The target is the ubiquitin-like domain-containing protein from Gemmatimonadota.

Target sequence: MTAPTMPVRVMVSDAWDEVRFDVPPTTTLAEVKWRALAVTRVSGDPGGFVVKFRGAELADEALTLADAGVVPNGALIVLARRRRPVR

Starting minibinder sequence: QDEDNDGAKSPPEMLLEFLDMLDAMIAVLIENGPSEENLRRARRMAAKIIADFFRRVRRRLAQ

Predicted structure:
Amino acid sequence: MTAPTMPVRVMVSDAWDEVRFDVPPTTTLAEVKWRALAVTRVSGDPGGFVVKFRGAELADEALTLADAGVVPNGALIVLARRRRPVR
Amino acid sequence: QDEDNDGAKSPPEMLLEFLDMLDAMIAVLIENGPSEENLRRARRMAAKIIADFFRRVRRRLAQ
Repeated sequence: MTAPTMPVRVMVSDAWDEVRFDVPPTTTLAEVKWRALAVTRVSGDPGGFVVKFRGAELADEALTLADAGVVPNGALIVLARRRRPVR
Repeated sequence: QDEDNDGAKSPPEMLLEFLDMLDAMIAVLIENGPSEENLRRARRMAAKIIADFFRRVRRRLAQ
């Protein structure tokens, strides 16, 4: 088993784009979010965006990819936090 | 090879990822409005999502 990096895919929905990173499994969700927003040039406070994996929001963005259960070549979604009536 | 099986380990997980991506795309269209430009972007992105989904299904069937 090699542990230095794992591939992840991140769809930045507000940019209509998907980016790929090779990052250590110890990388946090917050860092992945920030990097994905920067690469796709989506402006705004990272706190205004959520991270989803397999249909669920990963609210604790201090978790590492490994701790959050993200697998190699896992597909994450980063999208702006919506203000919908169902709040 | 770069779409290795580790990204989605079972058919339900593959379907969940696919639906989540489409849902996110729809949410952006609702928030920004279905302008001609946004519909063009959505069509392009949907094509990528659909193609990726079927490629992954094909790889699973080839296992």

All structures and binding outcomes here are predictions from modelled complexes, not measurements.

What do the binder mutations L16W and A24K do to affinity for the target?

Prediction: They lower it. In the starting design, which remains the parent sequence, these two residues of the first helix rest against target R54 and I77, respectively. The mutant cannot be placed reliably on the target, so its contacts are unknown. A bulky tryptophan may crowd the interface, and a charged lysine may suit the hydrophobic I77 poorly.

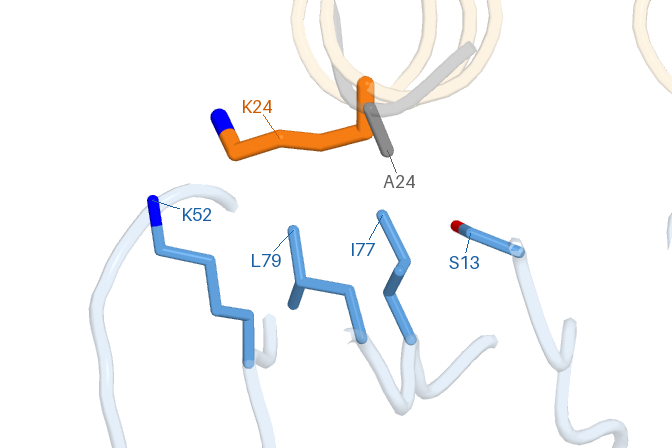
A24K is shown near target S13, K52, I77 and L79, with the old side chain gray, the new one orange and target residues blue. The close-ups each come from a single predicted structure, whose polar contacts are dashed; a bond that most other predictions lack is treated as absent in the text.

Would K9F with N32Q count as an affinity-maturing change?

Prediction: Yes, the pair matures affinity. In the binder's N-terminal loop, K9 touches target V71, whereas F9 lies against both V71 and R54. On the first helix, N32 has no lasting partner, but the longer Q32 hydrogen bonds to target W16 and the backbone of D14. Either the broader packing or the added reach could account for the gain. Both mutations enter the parent sequence.

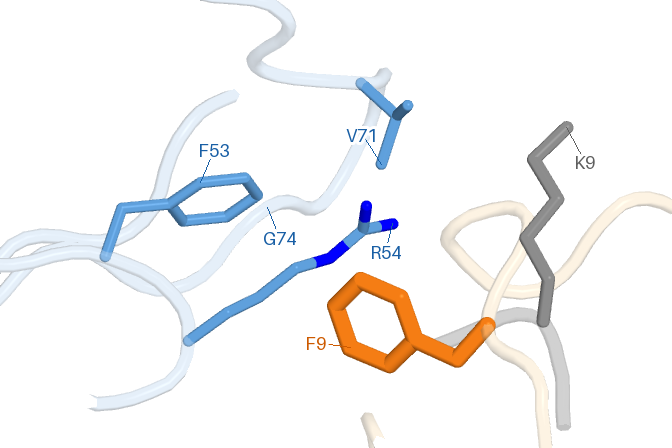
K9F is shown with target F53, R54, V71 and G74.

Is the combination of A8Q and F9E affinity-enhancing, affinity-reducing or affinity-neutral?

Prediction: Affinity-neutral. Binder A8 makes a backbone hydrogen bond to target R54 and touches V71, while binder F9 leans on both. Their replacements only graze R54. Losing these loop contacts at so little cost suggests that the phenylalanine ring is dispensable. The parent sequence stays as it is.

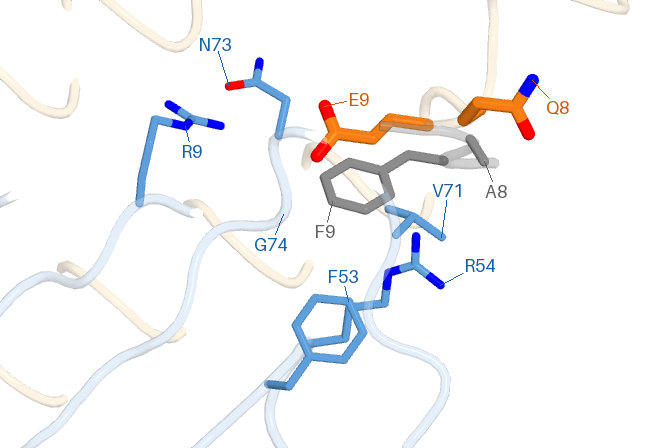
F9E and A8Q are shown with target residues including R54, V71 and N73.

Would ordering the mutant with E13D, D20P and A42V give me a better binder than I have now?

Prediction: No, a worse binder. Binder D13 keeps the salt bridge to target R54, and V42, like the alanine before it, touches target W16. Binder D20 contacts target G55 and I77 and forms a salt bridge with K52, but P20 retains only G55. Binder Q32 also loses its bond to target D14. Proline lacks the backbone hydrogen bond donor that a helix relies on, making D20P the likeliest culprit, though it is not tested alone. None of the three is kept.

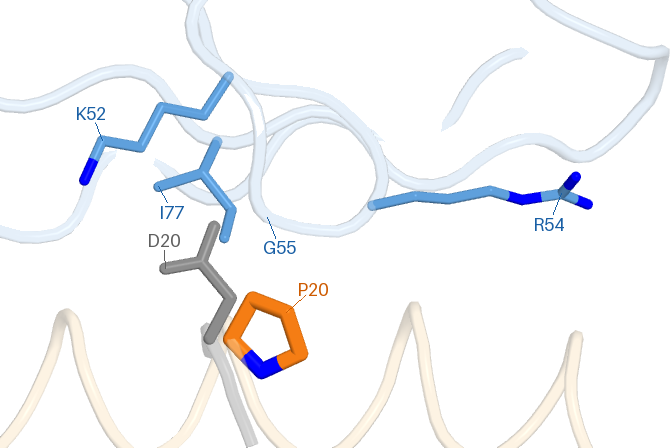
D20P is shown with target K52, R54, G55 and I77.

What happens to affinity with M25I and K48R?

Prediction: It stays about the same. On the binder's first helix, M25 sits against target W16, which the shorter, branched isoleucine hardly reaches. On the second helix, K48 brushes target E18, while R48 finds no regular partner. A new contact between binder N38 and target W16 may offset the lost packing. The parent sequence is retained.

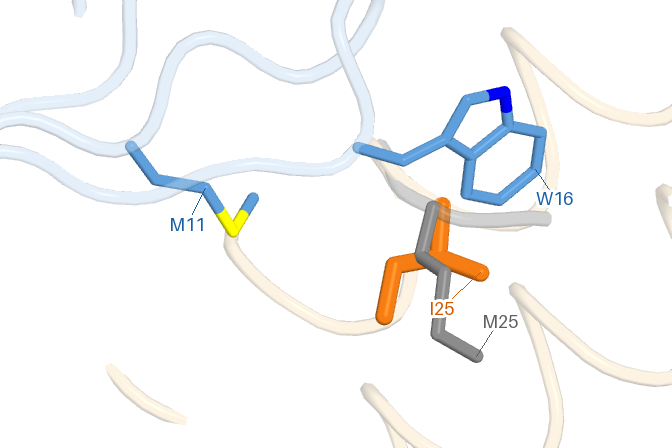
M25I is shown with target M11 and W16.

Would pairing A42F with K48R mature affinity?

Prediction: No, affinity stays flat. Binder position 42, on the second helix, meets target W16 as either alanine or phenylalanine, so there appears to be room for a ring but little reward for it. Arginine at binder position 48 skims target E18 just as lysine does. The pair is not adopted.

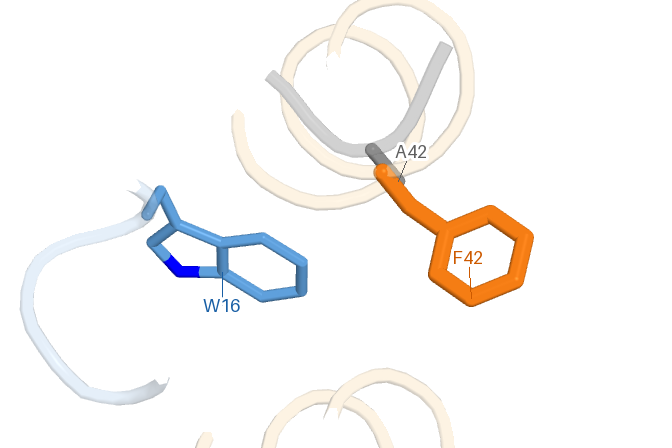
A42F is shown beside target W16.

How should F9Q with M21Q be categorised: affinity-enhancing, affinity-reducing or affinity-neutral?

Prediction: Affinity-enhancing. Binder Q9 keeps the contact with target V71 and replaces the ring's packing against R54 with a hydrogen bond, a natural role for an amide oxygen beside arginine. On the first helix, Q21 preserves methionine's contacts with target M11 and I77 but gives up A75. Elsewhere, binder D2 gains a salt bridge to target R20, binder E17 reaches target F53, and binder D20 bonds to the backbone of target G55. The benefit may be spread across these changes. Both glutamines join the parent sequence.

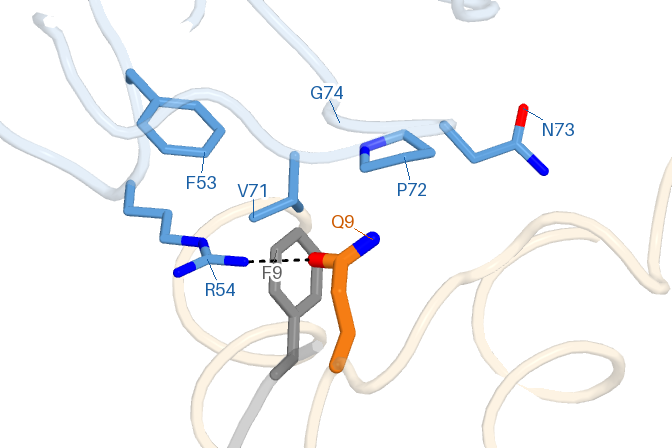
F9Q is shown with target residues including R54, V71, P72 and N73.

Would I get a better binder by ordering L16A with Q21W?

Prediction: No, a far worse binder. In the parent sequence, L16 lies against target R54, and Q21 fits against target M11 and I77. The mutant has no trustworthy bound arrangement. Alanine plausibly removes useful packing, while tryptophan may be too large for a site that accepts the slimmer methionine and glutamine. Both are discarded.

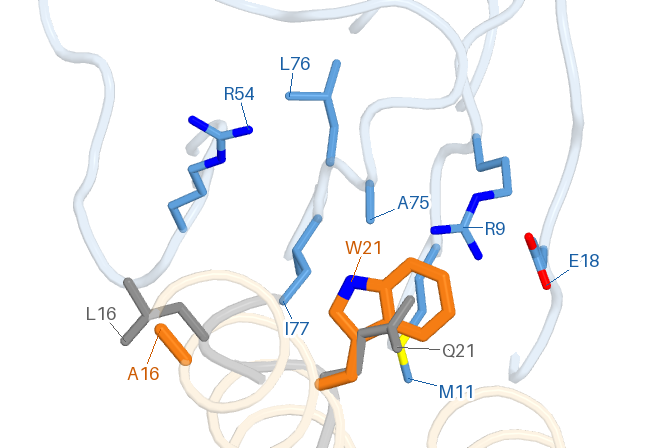
Q21W and L16A are shown with target residues including M11, R54, A75 and I77.

What effect do D2P, M45L and K48R have on affinity?

Prediction: They raise it. On the binder's second helix, L45 covers the same target residues as methionine: M11, W16 and D17. K48 pairs with target E18 but sits near the positive target R9, whereas R48 forms a salt bridge with target D17 and a hydrogen bond to the E18 backbone. In the loop, P2 gives up the salt bridge to target R20. Since K48R also appears in two neutral mutants, any benefit from it seems to depend on its surroundings. All three are carried forward.

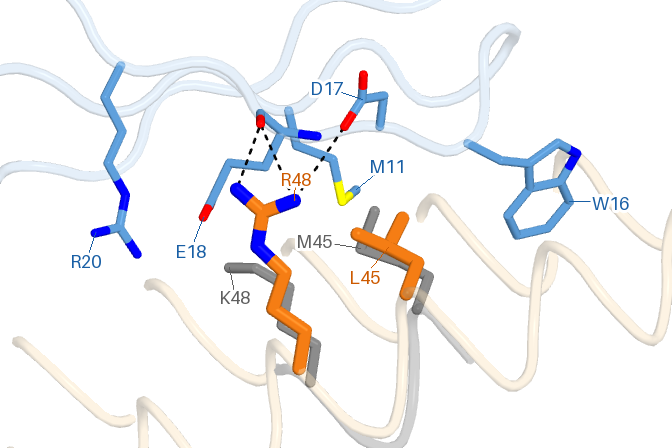
M45L and K48R are shown with target M11, W16, D17, E18 and R20.

Do L16I and D20H amount to an affinity-maturing change?

Prediction: Yes, they mature affinity. Binder I16 maintains leucine's contact with target R54. Binder H20 lies against target R54 and G55, surrendering aspartate's salt bridge to K52, its hydrogen bond to the G55 backbone and its contact with I77. Binder R56 also gains a bond to the backbone of target N73. Packing around R54 may be worth more than the lost polar links, although the two mutations cannot be separated. This mutant becomes the parent sequence.

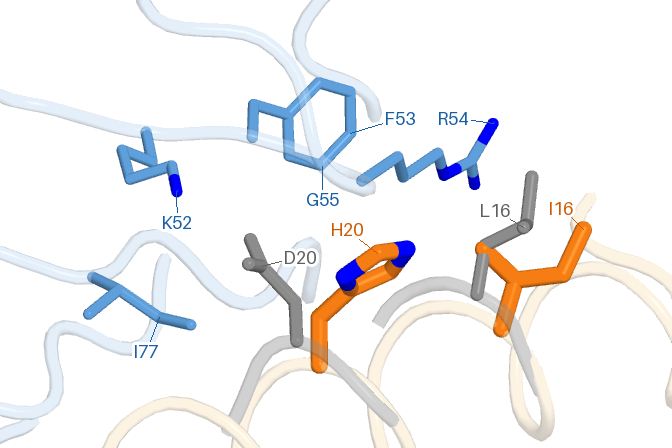
D20H and L16I are shown with target K52, F53, R54, G55 and I77.

Are G7E and E13T together affinity-enhancing, affinity-reducing or affinity-neutral?

Prediction: Affinity-neutral. In the binder's loop, G7 makes only glancing contact with target P72, and E7 holds on to nothing. On the first helix, T13 still touches target R54 but cannot form glutamate's salt bridge. That bridge appears expendable, perhaps because binder E17 also pairs with R54. The parent sequence is unchanged.

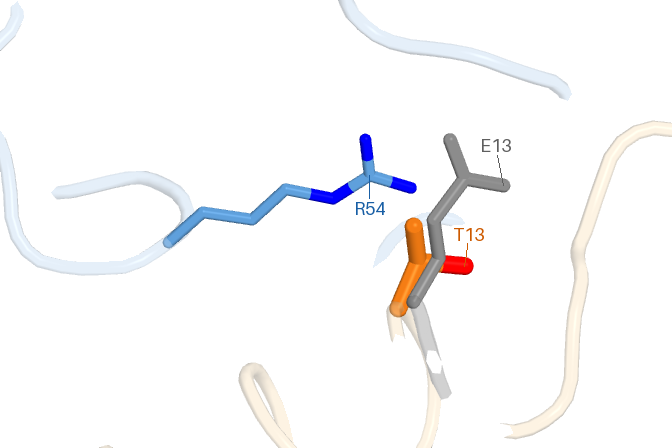
E13T is shown beside target R54.

If I order E13L, E31D and L45F together, do I get a better binder?

Prediction: No, an equivalent binder. Binder L13 touches target R54 without the former salt bridge, while D31 forms one with target R82, which E31 scarcely reaches. Binder F45 keeps leucine's partners and adds target E18, but binder E17 loses contact with target F53 and G74. Gains and losses may cancel, and the mutations are not taken up.

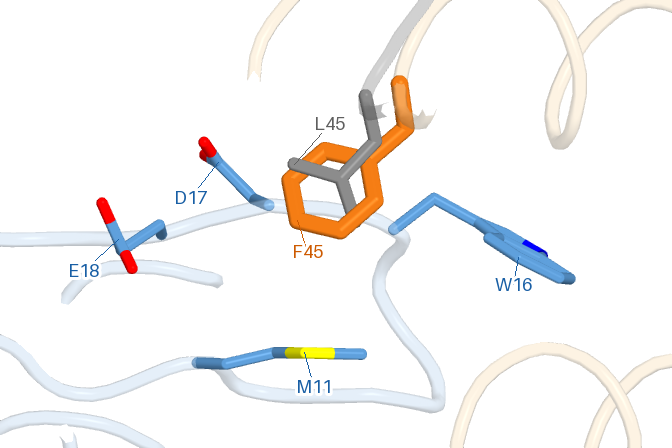
L45F is shown with target M11, W16, D17 and E18.

How do L45E and I49E affect affinity for the target?

Prediction: They lower it sharply. On the binder's second helix, L45 nestles against target M11, W16 and D17, and I49 lightly touches M11. No dependable complex emerges for the mutant. The glutamates would put negative charge against a hydrophobic patch and near the acidic target D17 and E18, probably incurring both a cost for shedding water and charge repulsion. The parent sequence stands.

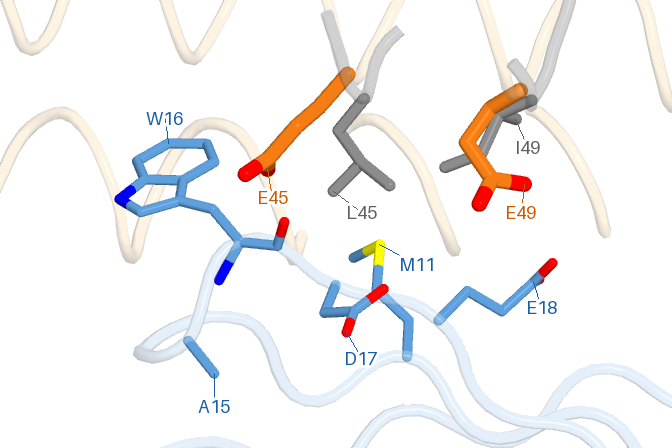
L45E and I49E are laid onto the parent sequence's pose, with target M11, A15, W16, D17 and E18.

Would L29F, R48I and R55N together be considered affinity-maturing?

Prediction: No, they erode affinity. Binder F29 touches target W16 as leucine does, and N55 removes a positive charge near target R20. Binder I48 merely rests against target E18, losing arginine's salt bridge to D17 and hydrogen bond to the E18 backbone. That loss is a plausible cause, though the added bulk at position 29 could contribute. The mutant is set aside.

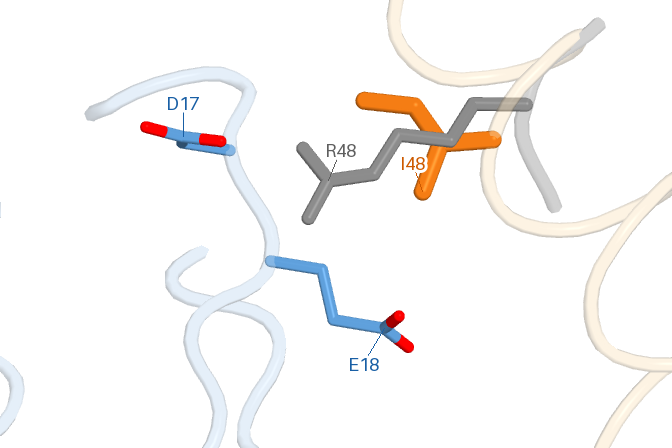
R48I is shown with target D17 and E18.

Which describes A27Q with R41Y: affinity-enhancing, affinity-reducing or affinity-neutral?

Prediction: Affinity-neutral. On the binder's first helix, Q27 hydrogen bonds to target R82, which alanine only brushes. On the second, Y41 keeps arginine's contact with target W16 but drops its hydrogen bond to the A15 backbone. The trade looks roughly even, and neither mutation is kept.

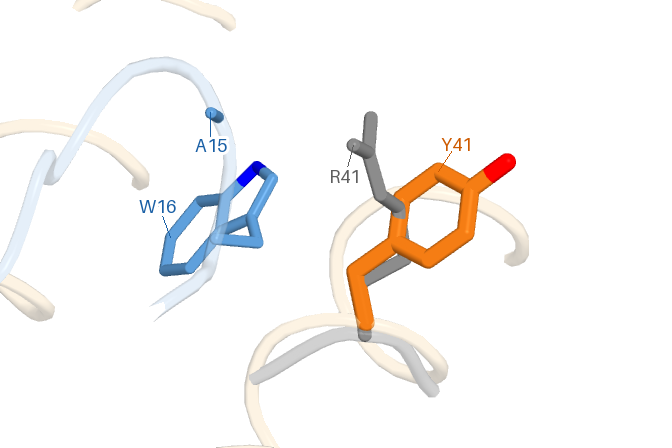
R41Y is shown with target A15 and W16.

Would ordering D4S, L29Y and L45P improve on the binder I have now?

Prediction: No, it gives a far worse binder. In the parent sequence, loop residue D4 has no persistent partner, L29 touches target W16, and L45 covers target M11, W16 and D17. The mutant's position on the target is too uncertain to assign contacts. Proline probably distorts the second helix where it meets the target, although tyrosine at position 29 may share the blame. None is carried forward.

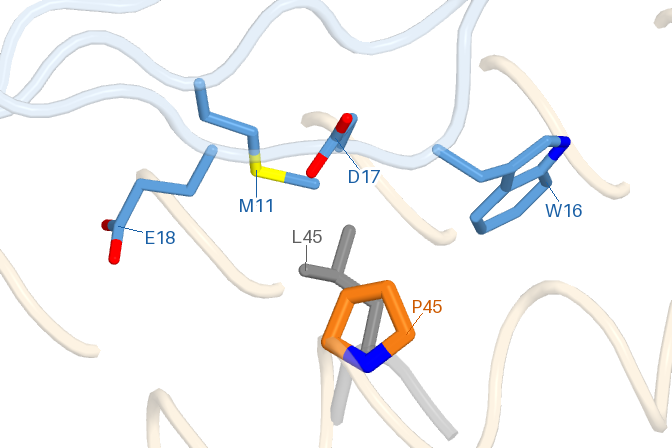
L45P is shown with target M11, W16, D17 and E18.

The best design overall is the parent sequence established by L16I and D20H, and it is predicted to bind far better than the starting design. Its accumulated mutations are D2P, K9Q, L16I, D20H, M21Q, N32Q, M45L and K48R.

Final sequence: QPEDNDGAQSPPEMLIEFLHQLDAMIAVLIEQGPSEENLRRARRLAARIIADFFRRVRRRLAQ

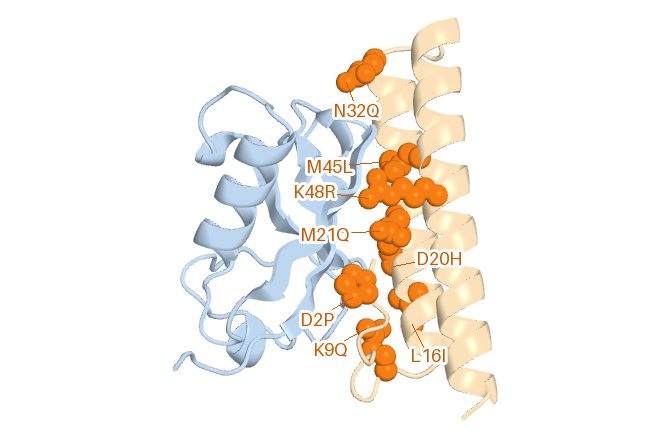
The whole final complex shows the target in pale blue and the binder in pale orange, with side chains that differ from the start as orange spheres.

The predictions favor a binder that covers target M11, W16 and I77 with mostly nonpolar side chains from two intact helices. Binder A24, M25, V28, L29, A42 and L45 supply that surface, helped by a slender glutamine at 21. Position 45 accepts methionine, leucine or phenylalanine, and extra bulk there or at 42 brings no evident gain.

Around target R54, the favored arrangement combines packing from binder I16 and H20, a salt bridge from E17 and a hydrogen bond from Q9, while position 13 tolerates losing its charge. Beside target D17 and E18, the predictions favor arginine at binder position 48, in the company of L45.

The changes to avoid are inferred from mutants carrying several mutations at once. The predictions disfavor proline at binder helix positions 20 and 45, acidic residues at 45 and 49, and lysine at 24. They also argue for caution with tryptophan at 16 or 21, alanine at 16, aromatic rings at 29 and loss of the positive charge at 48.